The starting design was a 122-residue nanobody that sat against a mostly helical patch of a SnoaL-like domain-containing protein from Xanthobacteraceae. None of the binders described here was made or assayed; all structures and binding effects are predictions.

Target sequence: MDNATIISQLYESFARGDVTAVLERLDPAVEWFEAEGYPAVGGRHVGHAGVVEALSRVAADWDQLALIPDRFVAQDNCVIVLGVVSGSYRASRKSFRSRFAHEWLLRNGLVTLWRAHLDTALVREATTG

Starting nanobody, numbered sequentially along the chain: QVQLVETGGGLVQAGGSLRLSCAASGNGFVLYIMGWYRQAPGKQRELVAAITYDGDTKYADSVQGRFTISRDNAKNAVYLQMNSLTPEDTAVYFCNAGYGSRFDSSSSYQYWGQGTQVTVSS

This is the structural model for those sequences.
């Protein structure tokens, strides 16, 4: 299975909430980089425990999260994914919608790094109110 | 959305044991901090035990050494083994699932089961 197909299947797993399937594709020492300005979770998280903590904190703060990829660009061990992310901040009931770019690095069919880029100003504005 | 269903409650003699089970429906179980709370008549609901996805645990002082929380991530289940029961353990026991980081997030979003009665007779 090529890297682009592996990553496309990960987005399908996220869409159905199948976090176990996502974790099975992550190297045990995976580096998971939430965008630096993302509230509460911005920065580097390591390993399955780090990923779970970040995803759990996002789920605690945000409702109606949607992550919709629309373009995959694969070269060597790298897959770049573009798309739209949206969500509603539970405390303020405000929403955001941003384009994203995700960098995925793989080795031997396992993800060793994920890095997110998006407009964190839009995300932060949703938390005010 | 998660739904939590507790089983295993009942009447037991002091000194006896019970095992409570909580089945969680839906995906995303590994993201929850799972827990058991209890409420006796006229008292506030109190934490009994909690467990992270990777097995780190927290217990109330009153049950330390007597109760053991565990989880099975493949079956979306959490368990409470209760040993050396006393009448003071009589309560409705509730399964809890919360998002957040570790045991001290004040912003955790939580779901509750309907509870199961545990009655310990002398």

All three binding loops took part. In CDR1, Asn27 hydrogen-bonded to the backbone of target Arg16 and lay against target Gly17, while Val30 rested on target Val19. Leu31 nestled among target Val19, Val52, Leu55 and Ser56, its backbone hydrogen-bonded to that serine. In CDR2, Tyr53 touched target Val52. In CDR3, Tyr99 covered target Ser56, Ala59 and Ala60, the Gly100 backbone bonded to target Ser56, Arg102 formed a salt bridge with target Glu53, and Tyr109 leaned on target Ala60 and Arg90. Each mutant was compared with the working design, the best obtained up to that point.

The first mutant, Gly28→Ala/Leu31→Asn, seemed to hurt predicted binding severely. It could not be placed reliably on the target. Binder Gly28 had only grazed target Gly17, whereas Leu31 had occupied a largely nonpolar patch, a poor setting for an amide. Either CDR1 mutation could have been responsible.

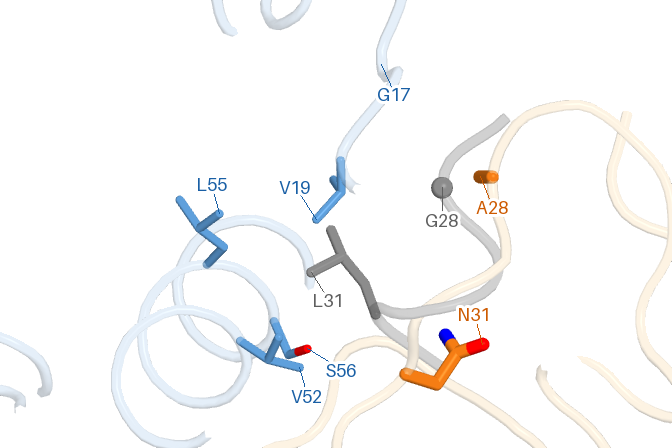
Gly28→Ala/Leu31→Asn beside target Gly17, Val19, Val52, Leu55 and Ser56, with old side chains gray, new ones orange and target residues blue. Throughout, dashed lines are the polar contacts of just the one model drawn; the text goes by what most predictions agree on, which may be fewer bonds.

With Gly28→Val alone, the binder was expected to grip far more loosely than the working design. No dependable pose emerged. Since the glycine made so little contact, its value probably lay in leaving room or in allowing a loop conformation that a branched residue disfavors.

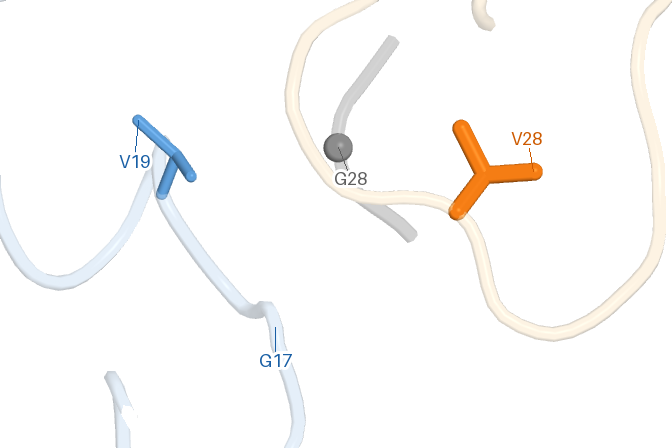
Gly28→Val laid onto the working design's pose, near target Gly17 and Val19.

Asp54→Leu/Ser107→Arg lost heavily on predicted affinity. In CDR2, Leu54 packed against target His48, Ala49 and Val52, where the aspartate had merely brushed Ala49; in CDR3, Arg107 found no lasting partner. The binder shifted, gaining hydrogen bonds from Tyr53 to target Thr20 and from Ser101 to the target Ala49 backbone, but losing its contacts with target Arg16 and Arg90. The new packing apparently did not compensate for disturbing the original fit.

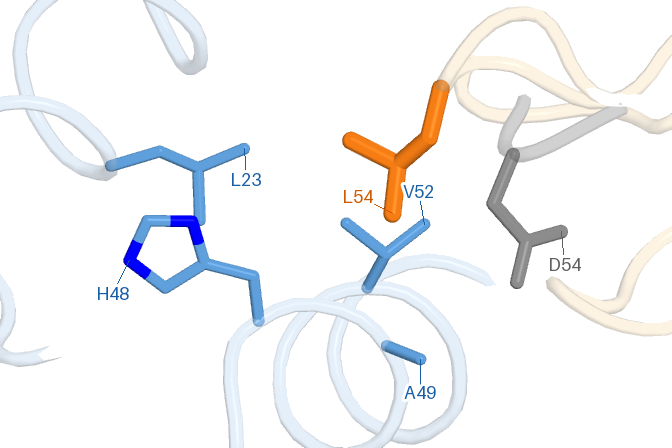
Asp54→Leu with target Leu23, His48, Ala49 and Val52.

When Gly100→Tyr/Ser108→Ala was set against the working design, its computed binding was far inferior, and its position on the target was uncertain. Binder Ser108 had scarcely reached target Ala60, but the Gly100 backbone had bonded to target Ser56. A large ring may have obstructed that close approach, although the mutations were not separated.

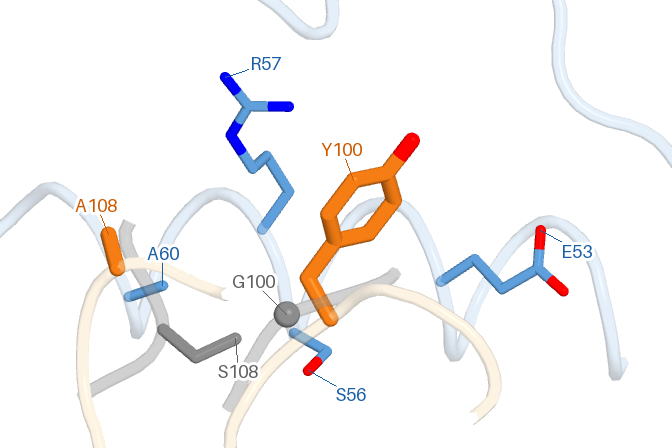
Gly100→Tyr/Ser108→Ala with target Glu53, Ser56, Arg57 and Ala60.

Introducing Val30→Thr/Tyr109→Gly was a large setback for modelled binding and left no credible complex. Threonine put a hydroxyl into a side chain that had rested on nonpolar target Val19, and glycine removed the ring that had met target Ala60 and Arg90. Packing may thus have suffered in both CDR1 and CDR3.

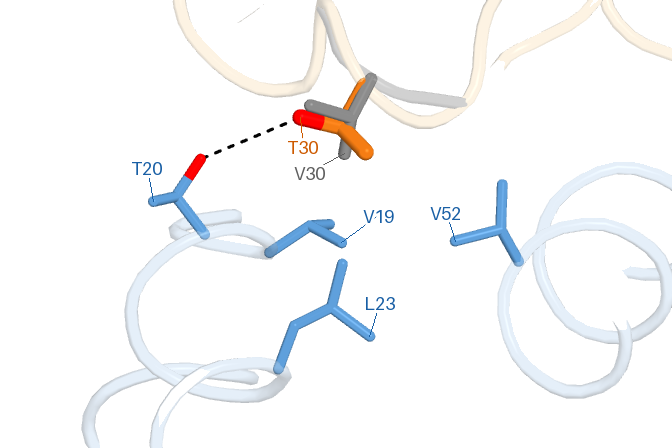
Val30→Thr with target Val19, Thr20, Leu23 and Val52.

The mutant Asn27→Ala/Ser108→Arg was classed as reducing predicted affinity. Binder Ala27 still lay against target Gly17 but, lacking the amide, lost the hydrogen bond to the target Arg16 backbone. That loss was a plausible cause, and binder Arg108 made no persistent contact to offset it.

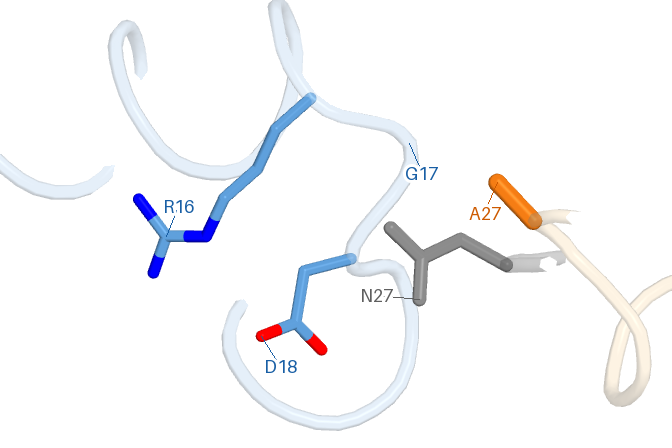
Asn27→Ala with target Arg16, Gly17 and Asp18.

Tyr99→Leu appeared to help predicted binding. The tyrosine had spread across target Ser56, Ala59 and Ala60, whereas the leucine packed on the two alanines. Alanines present a low, nonpolar surface on a helix, and a compact aliphatic side chain may have fitted it better than a long ring bearing a hydroxyl. This mutant became the working design.

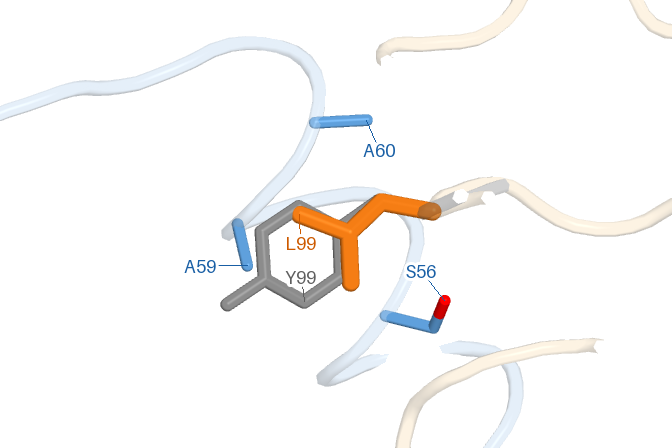
Tyr99→Leu with target Ser56, Ala59 and Ala60.

Once Leu31→Gln was made in that background, the binder was predicted to hold the target much more loosely, and no clear binding mode remained. This mutation isolated the CDR1 leucine. Glutamine is of broadly similar size, so the likely difficulty was burying a polar amide against target Val19, Val52 and Leu55.

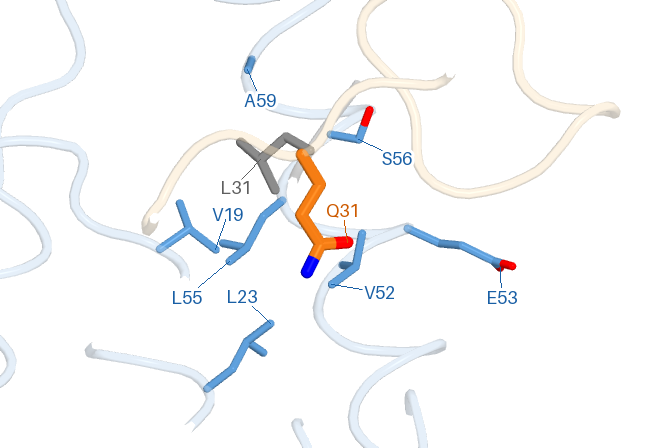
Leu31→Gln laid onto the working design's pose, with target residues including Val19, Val52, Leu55 and Ser56.

Against the working design, Leu99→Gln/Gly100→Ile lost by a wide margin on computed affinity. It had no reliable placement. Glutamine made the partner of target Ala59 and Ala60 polar, while isoleucine added branched bulk where the binder backbone had met target Ser56. Either could have unseated CDR3.

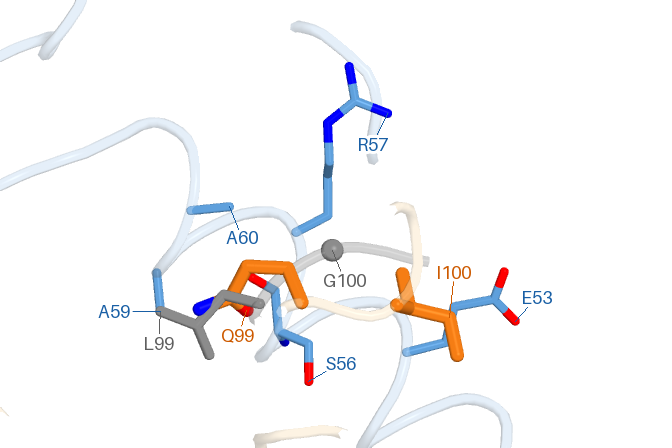
Leu99→Gln/Gly100→Ile with target Glu53, Ser56, Arg57, Ala59 and Ala60.

The modelled binding of Tyr53→Met/Leu99→Asn was found to be much poorer, with no trustworthy pose. In the working design, binder Tyr53 now packed on target His48, Ala49 and Val52 and hydrogen-bonded to the Ala49 backbone. Methionine offered neither ring nor hydroxyl, and asparagine was probably a poor match for the target alanines beneath binder position 99.

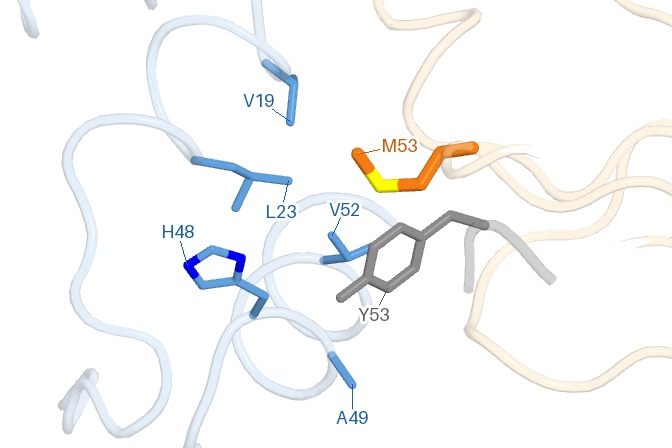
Tyr53→Met with target Val19, Leu23, His48, Ala49 and Val52.

Tyr53→Leu/Gly100→Leu set predicted binding back sharply and gave no convincing complex. A leucine side chain could not reproduce the tyrosine's hydrogen bond to target Ala49, and the second leucine may have crowded the approach to target Ser56. Added hydrophobicity seemed no substitute for shape and hydrogen bonding.

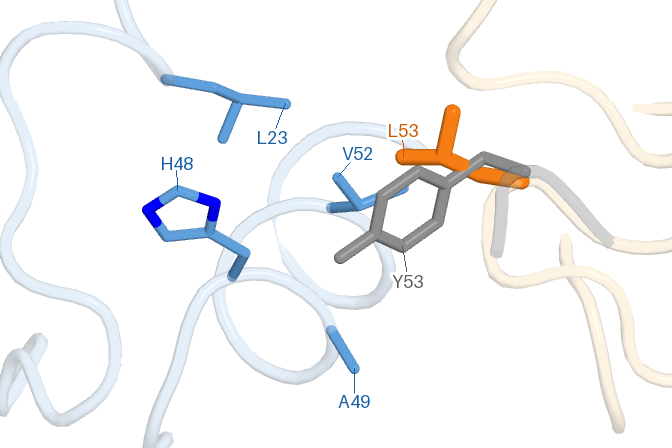
Tyr53→Leu laid onto the working design's pose, with target Leu23, His48, Ala49 and Val52.

Leu31→Tyr/Tyr53→Phe was predicted to be strongly affinity-reducing, and its pose was unresolved. Tyrosine may have been too large for the leucine's place among target Val19, Val52 and Leu55. Phenylalanine kept the CDR2 ring but lacked its hydroxyl; the cost of that omission could not be read from the pair.

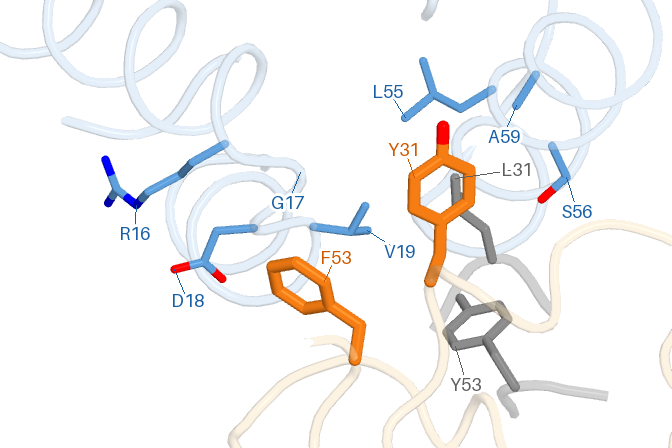
Leu31→Tyr/Tyr53→Phe with target residues including Gly17, Val19, Leu55 and Ser56.

Gly100→Asp/Tyr109→Leu seemed to do great harm to modelled binding. No settled arrangement was found. Aspartate brought a side chain and a charge to the close backbone contact with target Ser56, while leucine shortened the residue that had reached target Ala60 and Arg90. Both may have contributed.

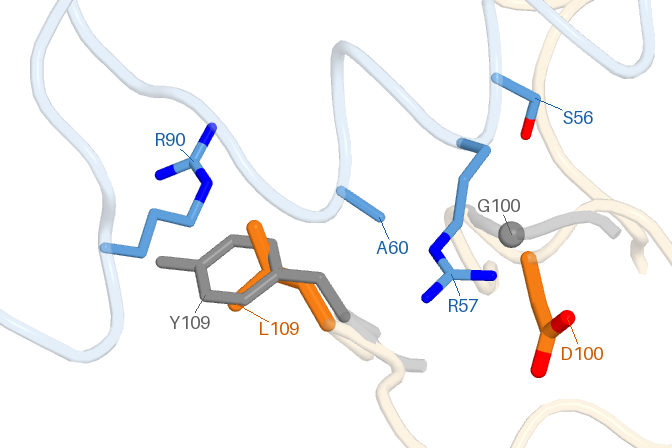
Gly100→Asp/Tyr109→Leu with target Ser56, Arg57, Ala60 and Arg90.

After Leu99→Arg/Tyr109→Met, the expected grip was far weaker. Binder Arg99 lay across target Ser56, Ala59 and Ala60, and Met109 kept target Ala60 but not Arg90. Elsewhere, binder Tyr53 reached target Leu23, and Ser101 engaged target Ala49 and Val52. However, the hydrogen bonds from Asn27 to target Arg16 and from Gly100 to target Ser56 disappeared. As with Asp54→Leu/Ser107→Arg, the contacts gained seemed worth less than those surrendered.

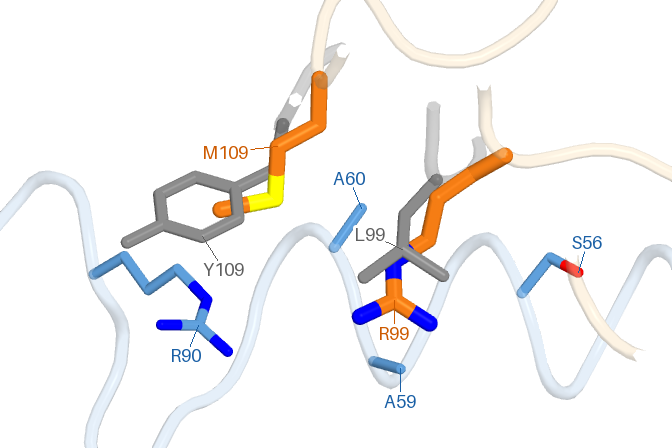
Leu99→Arg/Tyr109→Met with target Ser56, Ala59, Ala60 and Arg90.

Asn27→Ser/Tyr53→Ser fell far behind the working design on predicted affinity and could not be positioned with confidence. The original side chains had bonded to the target backbone at Arg16 and Ala49, respectively. Serine can also form hydrogen bonds, but it may have been too short to reach, and it offered little in place of the ring's packing.

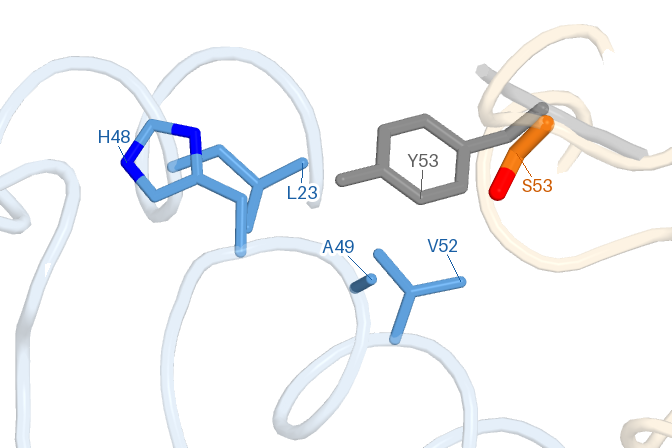
Tyr53→Ser laid onto the working design's pose, with target Leu23, His48, Ala49 and Val52.

Compared with the working design, Tyr53→Ser/Ser101→Tyr showed greatly inferior computed binding and no well-defined pose. Binder Ser101 had made no steady contact, and placing a ring there in CDR3 did not make up for removing the CDR2 ring from target His48, Ala49 and Val52. The new tyrosine may also have done harm of its own.

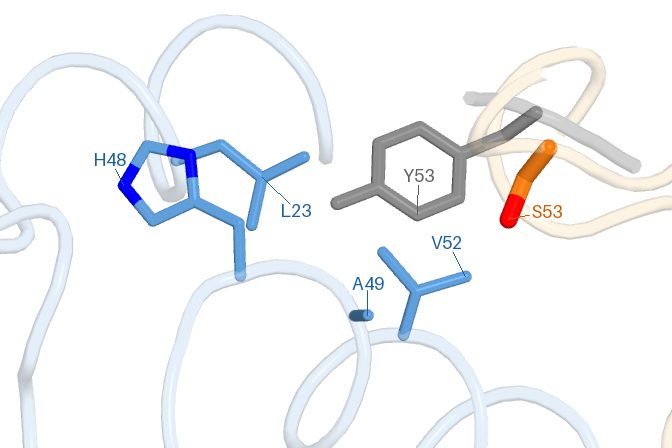
Tyr53→Ser superimposed on the working design's pose, beside target Leu23, His48, Ala49 and Val52.

Introduced together, Ile33→Val/Tyr109→Thr were an improvement for predicted binding. Binder Thr109 gave up the tyrosine's contact with target Arg90, kept its packing on target Ala60 and added a hydrogen bond to that alanine's backbone. A short hydroxyl-bearing side chain may have suited this spot near the helix end. Position 33 in CDR1 had no lasting target contact before or after, but an indirect effect could not be excluded. Both mutations joined Leu99 in the working design.

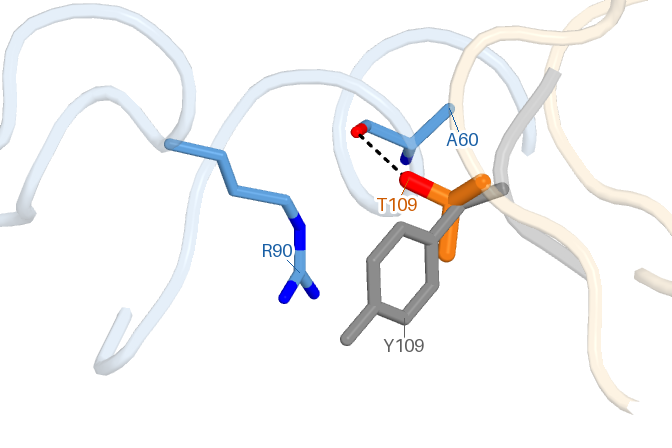
Tyr109→Thr with target Ala60 and Arg90.

The mutant Ser105→Gly was classed as roughly neutral for predicted affinity. Neither residue at this CDR3 position held a contact with the target, which was consistent with so little change. The working design kept its serine.

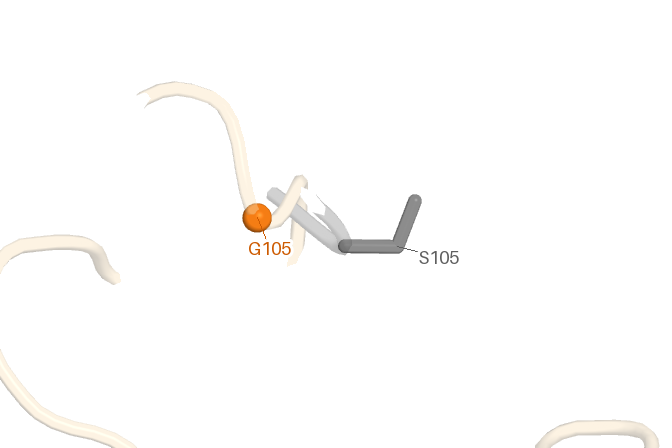
Ser105→Gly, with no target residue close enough to be drawn.

The best design overall was therefore Ile33→Val/Tyr99→Leu/Tyr109→Thr, which was predicted to bind better than the start, with moderate confidence in its modelled interface.

Final sequence: QVQLVETGGGLVQAGGSLRLSCAASGNGFVLYVMGWYRQAPGKQRELVAAITYDGDTKYADSVQGRFTISRDNAKNAVYLQMNSLTPEDTAVYFCNAGLGSRFDSSSSTQYWGQGTQVTVSS

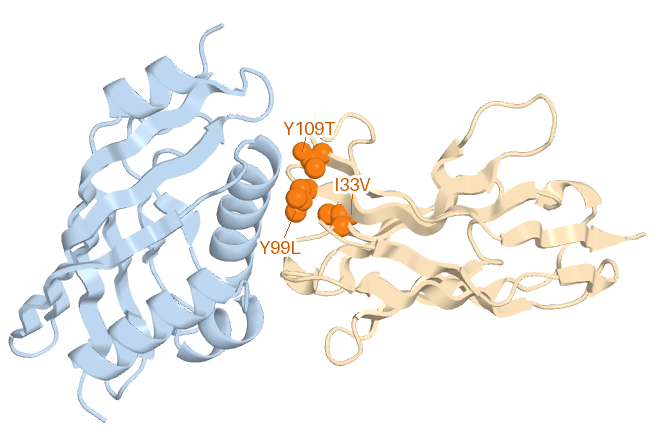
The whole final complex, with the target pale blue, the binder pale orange and the side chains from Ile33→Val/Tyr99→Leu/Tyr109→Thr as orange spheres.

Taken together, the predictions favored medium-sized aliphatic side chains on the target's nonpolar helical surfaces: binder Leu31 against target Val19, Val52 and Leu55, and binder Leu99 against target Ala59 and Ala60. Single mutations supported both choices, and both leucines also touched target Ser56 in the final complex. Binder Val30 added packing on target Val19.

Around this core, the favored design hydrogen-bonded to the target backbone through Asn27 to target Arg16, Tyr53 to target Ala49 and Thr109 to target Ala60, though these binder positions were only ever mutated in pairs. It kept glycine where its own backbone made the bond, at Gly28 to target Gly17 and at Gly100 to target Ser56. The salt bridge from Arg102 to target Glu53 persisted, but its worth was never probed.

The predictions argued against polar amides at binder position 31 and added bulk at 28. Less directly, because the evidence came from double mutants, they also disfavored side chains at 100, amides or arginine at 99, replacement of Tyr53, and new contacts obtained at the expense of the existing hydrogen bonds.